User: My minibinder covers a patch of helix, strands and loops on phosphinothricin acetyltransferase from Aquimonas.

Target: MSLILRPAETTDSERLLAIYRPWVEAPGHCFELECPSVETFAGRIASSRARWDWWLAEEGGEALGYAYGGPHRERAAYRYSCEVSVYLAPVAQGQGLARALYGRLLPRLAARGYFNALAVIVQPNPRSLAFHQREGFRPVGVFERAGYKQGRWWDVAWLQKRLAEGEPAAEPGILAPPPA

Starting binder: NAFEDEEVEEAIWDAIDEIFYLLYKLMRNPDEEAIEEAQEVLEELAEILEEEAEEGNEDAAEMYEIVQEMLQLLEEGDFNGMFAASFRFLYRL

A model of the two together, with the target as the first chain:
């Protein structure tokens, strides 16, 4: 059985939600308060695929992890910045899989015209901070007590990776993703 | 990979996990007991890094200096400064 990295489809939603659910239930880690339904999660996959992208890793039919892009802020001026996230099943950690997933995701976001990738990391989470810095994100700052989950206030660290060099002279436009 | 020895890397990550949780606690509500625990964990981490640096590991030497900076900041009660230094530490790991 070999590792497969491929774009996610809405039919993957149940398997990927199973990876997400423990993080939703854990203290901190993500600011989802209740685990979404399979149907809601499928809609998130479709939405991300349409404007950003969503990749998964699997081996022998078992989903091991996923990474995706999504919106940063509603106002249109922000449209070339996106937020990225990666989630791994526990058995898949420590094997370079998060790096492999970003290695597929980030170039495709760049090819679509996104200029910034932003990582939003609930603190404490030193392992995620180390991973993102190794992937070329630099720390920007911390919002203190940015979220409230399970009876506690949580800080959030923001890290930024530029997906393109320099300052674009013309508006890039958001393009269809390149072929896989 | 700053460290090839799995036992060393695991010990370093155990210390990192602990110091980050203590630092989170201190940044919200300074506490003498947590300060003492953080000092002990940082001193233990410094010993591991100093031994690795003496064996020629240049990343460990740089990380050791950052831990010394964190110990100074802890003594000064500058927990935000410690958190900022932690990014430079994690970058080497």
């Amino acid at each position: 059985m070999s590792l497969i990295l491929r774009p996610a489809e809405t039919t993957d939603s149940e398997r990927l939600l199973a990876i997400y659910r423990p993080w939703v239930e854990a203290p901190g880690h993500c600011f989802e308060l209740e685990c979404p339904s399979v149907e809601t999660f499928a809609g998130r996959i479709a939405s991300s695929r349409a404007r950003w992208d969503w990749w998964l890793a699997e081996e022998g039919g078992e989903a091991l992890g996923y990474a995706y892009g999504g919106p940063h802020r509603e106002r249109a001026a922000y449209r070339y910045s996106c937020e990225v996230s990666v989630y791994l099943a526990p058995v898949a950690q420590g094997q370079g899989l998060a790096r492999a997933l970003y290695g597929r995701l980030l170039p495709r976001l760049a090819a679509r015209g996104y200029f910034n990738a932003l990582a939003v990391i609930v603190q404490p989470n030193p392992r995620s901070l180390a991973f993102h810095q190794r992937e070329g994100f630099r720390p920007v700052g911390v919002f203190e007590r940015a979220g409230y989950k399970q009876g506690r206030w949580w800080d959030v660290a923001w890290l930024q990776k530029r997906l393109a060099e320099g300052e674009p002279a013309a508006e890039p436009g958001i393009l269809a993703p390149p072929p896989a | 990979n700053a460290f090839e020895d799995e036992e060393v890397e695991e010990a370093i990550w155990d210390a990192i996990d602990e110091i980050f949780y203590l630092l989170y606690k201190l940044m919200r509500n300074p506490d003498e007991e947590a300060i003492e625990e953080a000092q002990e964990v940082l001193e233990e981490l410094a010993e591991i890094l100093e031994e690795e640096a003496e064996e020629g590991n240049e990343d460990a030497a740089e990380m050791y200096e950052i831990v010394q900076e964190m110990l100074q900041l802890l003594e000064e009660g500058d927990f935000n400064g410690m958190f900022a230094a932690s990014f430079r530490f994690l970058y080497r790991l």

What does that surface offer?

Expert: The target's P126, L129 and A130 form a nonpolar helical face beside R127. P124, P139 and V142 extend it toward the charged E144, R145 and D155. The binder meets this surface with helices 1 and 4. All structures here, and the binding outcomes drawn from them, are computed rather than measured.

User: Give me a call on binder mutation Y24Q: keep, cut, or indifferent?

Expert: Cut; predicted binding worsens. On helix 1, Y24 rests against the target's P124 and hydrogen-bonds to its W153 backbone. The variant has no reliable placement, so glutamine's contacts are unknown.

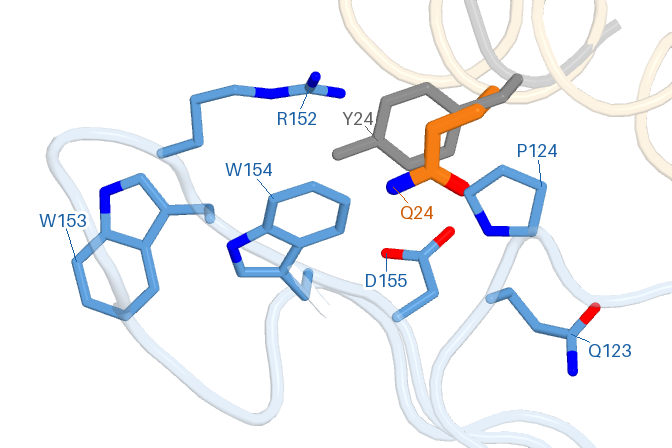
Y24Q near target P124 and W153, with the old side chain gray, the new one orange and target residues blue. The close-ups each come from a single predicted structure, whose polar contacts are dashed; the discussion ignores those that don't recur across predictions.

User: Rank Y24Q, F83Q and Y91E together against the starting binder.

Expert: The variant is predicted to bind more strongly and becomes the working design. Q24 retains the contact with target P124 but loses the backbone bond. On helix 4, Q83 still meets target V142, which binder F87 now reaches too, while E91 only grazes target Q133, as tyrosine did. Y24Q hurts alone, so its companions presumably compensate, though neither can be credited individually.

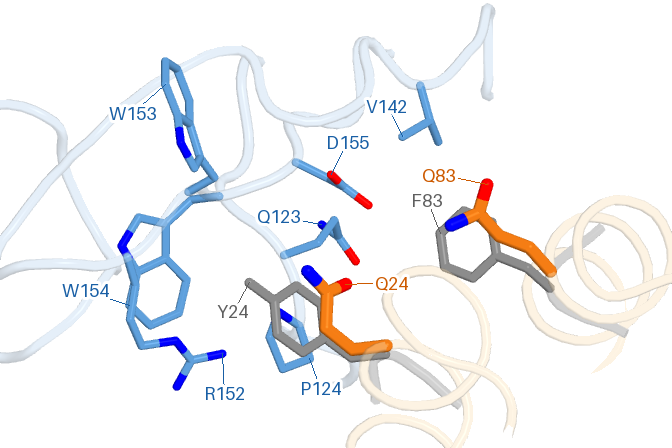
Y24Q and F83Q with target P124, V142 and W153.

User: Is the R28Y variant a better binder than the working design?

Expert: No, it is predicted to be far poorer. R28, on helix 1, hydrogen-bonds to the target's W153 backbone despite the like charge of target R145 nearby. Losing that bond may matter here, but the variant yields no dependable pose to inspect.

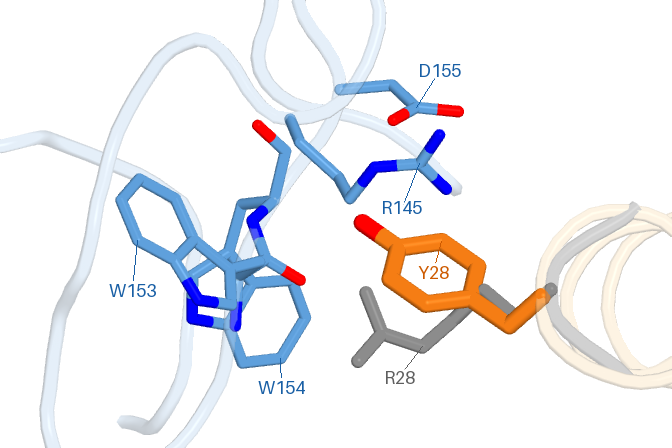
R28Y laid onto the earlier design's pose, near target R145, W153 and D155.

User: Can I order Y21E without worrying about losing binding?

Expert: Yes, binding is expected to improve, and E21 is carried forward. This helix 1 position touches target P124 in the starting design, but here neither tyrosine nor glutamate holds a steady contact. The contacts don't explain the gain.

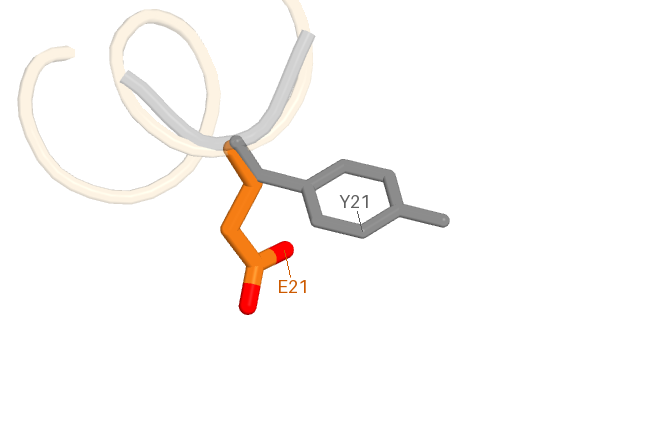
Y21E, with no target residue close enough to draw.

User: What is the call on M27R: keep, cut, or indifferent?

Expert: Keep; modelled binding improves. M27, on helix 1, only brushes the target's E144. Arginine lies against it and forms salt bridges with both E144 and target D155. A positive charge facing this acidic pair probably accounts for the gain.

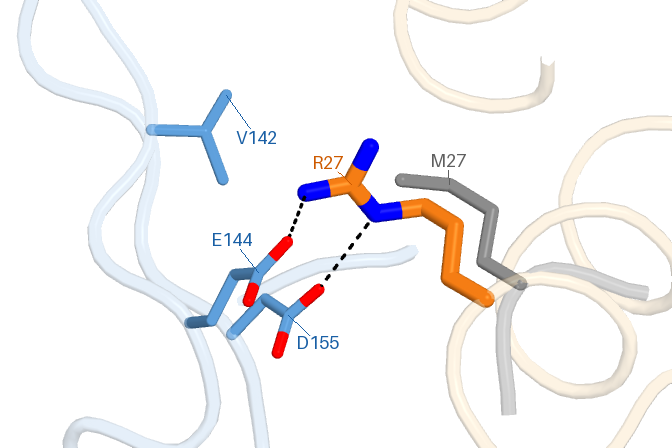
M27R with target V142, E144 and D155.

User: With R27 in place, how does R28Y rank against the working design?

Expert: They look equivalent in the predictions, so R28 stays. Arginine bonds to the target's W153 backbone and sits near its positive R152. Tyrosine instead leans on target R145 and D155, hydrogen-bonding to the latter, while binder Q83 loses target V142. These changes may cancel. The same mutation is very costly in the earlier background, so context matters.

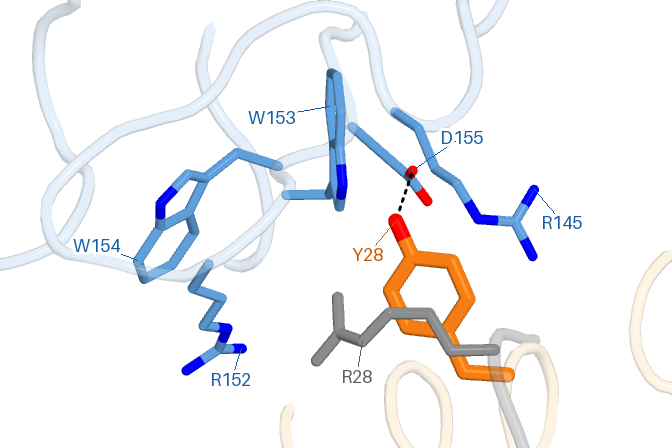
R28Y with target R145, R152, W153 and D155.

User: Does R27H make a better binder?

Expert: No, a poorer one by prediction, so R27 stays. The salt bridges to target E144 and D155 disappear, and histidine merely skims the target's E144 and R145. Shorter and mostly uncharged, it seems ill suited to the acidic pair.

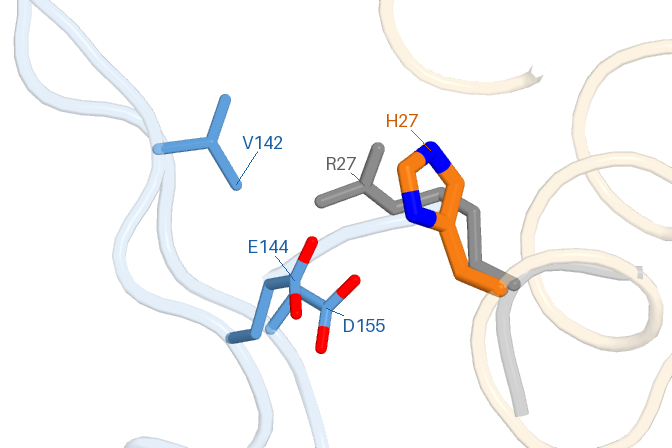
R27H with target V142, E144 and D155.

User: Can I order F87L without losing binding?

Expert: No, binding is expected to drop. F87, on helix 4, covers the target's L129, P139 and V142. Leucine keeps the first two and a backbone hydrogen bond with target Q133, and now presses against Q133, but misses V142. The larger ring probably spans this patch better, and it stays.

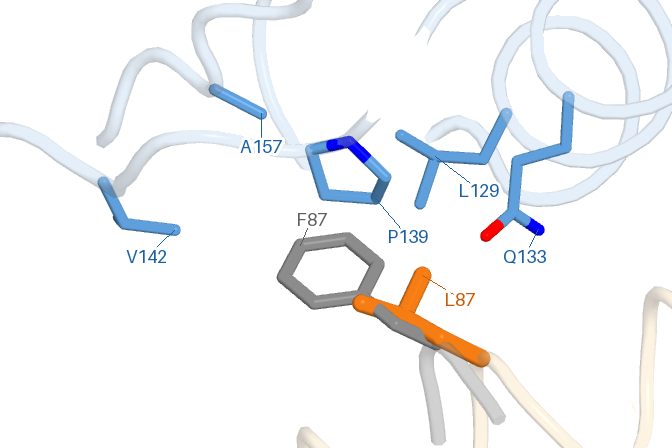
F87L with target L129, Q133, P139 and V142.

User: Keep, cut, or indifferent on E21A?

Expert: Indifferent; predicted binding is flat, and E21 remains. In the current working design, glutamate rests on target P124, which alanine hardly reaches. That contact and the charge apparently contribute little.

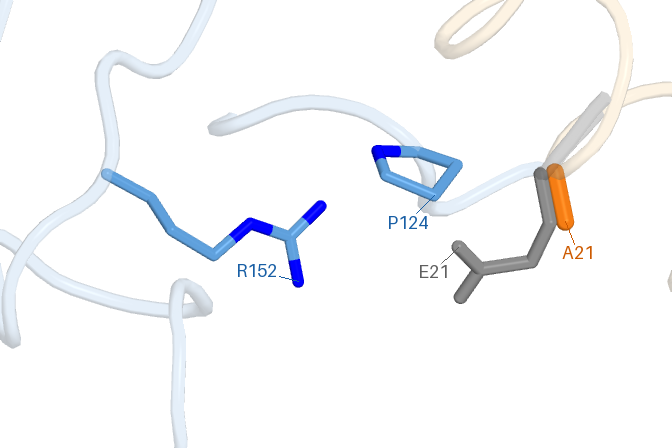
E21A with target P124 and R152.

User: Which binds more strongly, D17E or the working design?

Expert: Neither, as modelled, so D17 stays. Both acids form a salt bridge from helix 1 to target R127. The longer glutamate also meets target P126, while binder I16 loses it. Preserving the charge pair may be what counts.

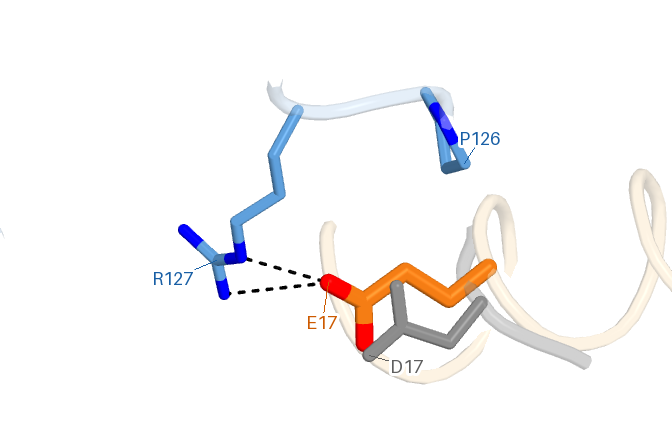
D17E with target P126 and R127.

User: Is a variant combining A2P, R27K and F87W a better binder?

Expert: No, it is predicted to be on par and is not adopted. Position 2, in a loop, has no lasting target contact either way. K27 keeps both salt bridges but no longer lies against target E144. W87 retains phenylalanine's contacts and adds target A157 and L159, while binder Q83 loses target V142. The individual effects can't be separated here.

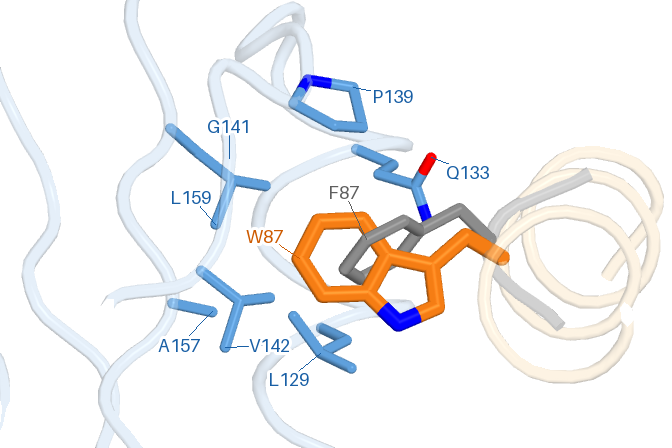
F87W with target L129, P139, V142, A157 and L159.

User: Could I order D17P and expect to retain binding?

Expert: No, predicted binding falls sharply, so D17 stays. Proline cannot form the salt bridge to target R127, and it lacks the backbone hydrogen that helix 1 would use. Either could matter; the variant has no trustworthy pose to examine.

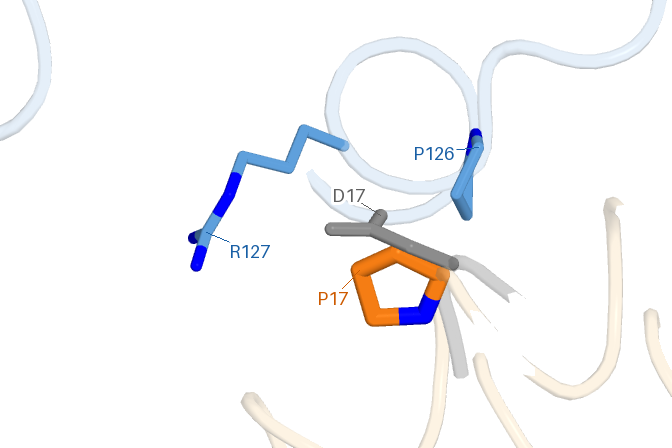
D17P with target P126 and R127.

User: Give me a call on L90H.

Expert: Cut; computed binding is far worse. L90, on helix 4, nestles against the target's P126, L129 and A130. A polar ring probably fits that nonpolar face badly, though the variant can't be placed with confidence.

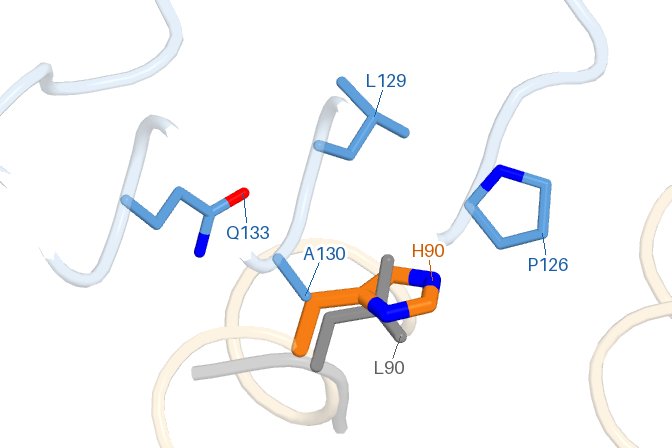
L90H with target P126, L129, A130 and Q133.

User: Rank R27K alone against the working design.

Expert: The variant appears stronger in the predictions, and K27 is carried forward. Lysine gives up arginine's close fit against target E144 but keeps the salt bridges to E144 and D155. Binder F87 gains target A157, and binder R28 approaches the like-charged target R145. A small shift in seating may help. The result also suggests that A2P, F87W or both offset lysine's benefit in the combined variant.

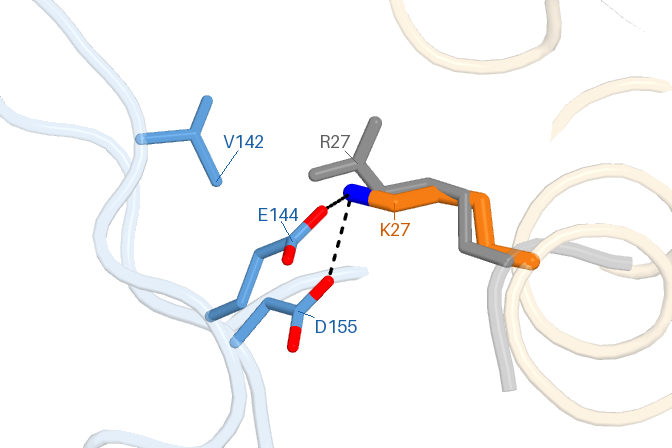
R27K with target V142, E144 and D155.

User: Is the Q83E variant a better binder?

Expert: Yes, it is predicted to be better and becomes the working design. Glutamine's contact with target V142 goes, and glutamate sits near the negative target D155. Both changes look unfavorable, so the contacts leave this gain unexplained.

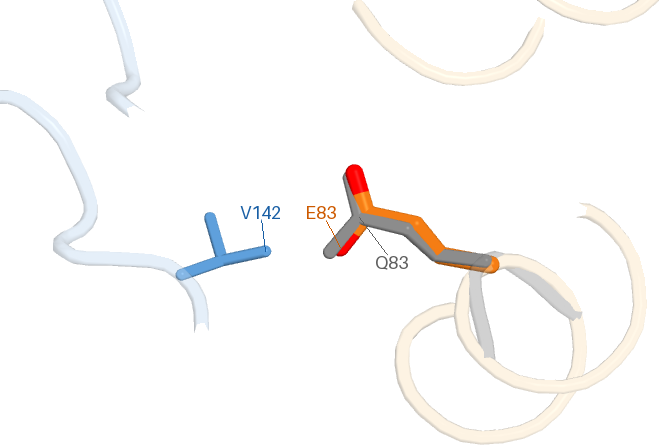
Q83E with target V142.

User: Can I order Q24R without risking binding?

Expert: No, binding is expected to drop, so Q24 stays. Glutamine fits against the target's Q123 and P124. Arginine loses both and lies near target R152, although binder F20 picks up P124. Lost packing and charge repulsion are plausible causes.

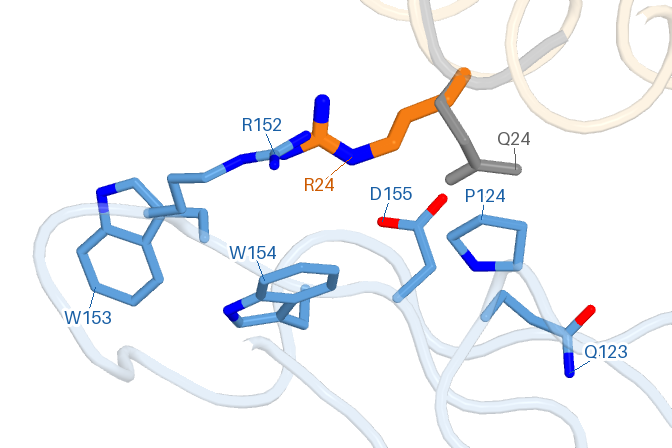
Q24R with target Q123, P124 and R152.

User: Which design is best overall?

Expert: The one carrying Y21E, Y24Q, M27K, F83E and Y91E. It is predicted to bind far better than the start, with a confidently modelled interface.

Its sequence: NAFEDEEVEEAIWDAIDEIFELLQKLKRNPDEEAIEEAQEVLEELAEILEEEAEEGNEDAAEMYEIVQEMLQLLEEGDFNGMEAASFRFLERL

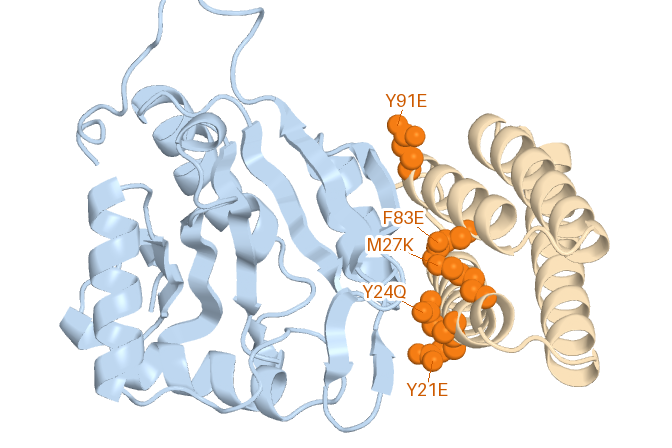
The final complex, with the target pale blue, the binder pale orange and side chains that differ from the start as orange spheres.

User: What does this target want from a binder?

Expert: The predictions favor nonpolar cover for the target's helix around P126, supplied by binder L90 along with W13, I16 and F20, though those three are untested by mutation. They favor phenylalanine over leucine at binder position 87, reaching from target L129 to V142 and A157.

On either side, they favor complementary charges: aspartate or glutamate at binder position 17 for target R127, and a long positive side chain at 27, preferably lysine, for target E144 and D155. Binder Q24 suits the target's Q123 and P124 in the final background, and R28 bonds to the target's W153 backbone. Glutamate is favored at 83 for unclear reasons, while 21 accepts glutamate or alanine.

They argue against proline at 17, arginine at 24 and histidine at 27 or 90, and suggest caution with tyrosine at 28, whose effect depends on the rest of the binder.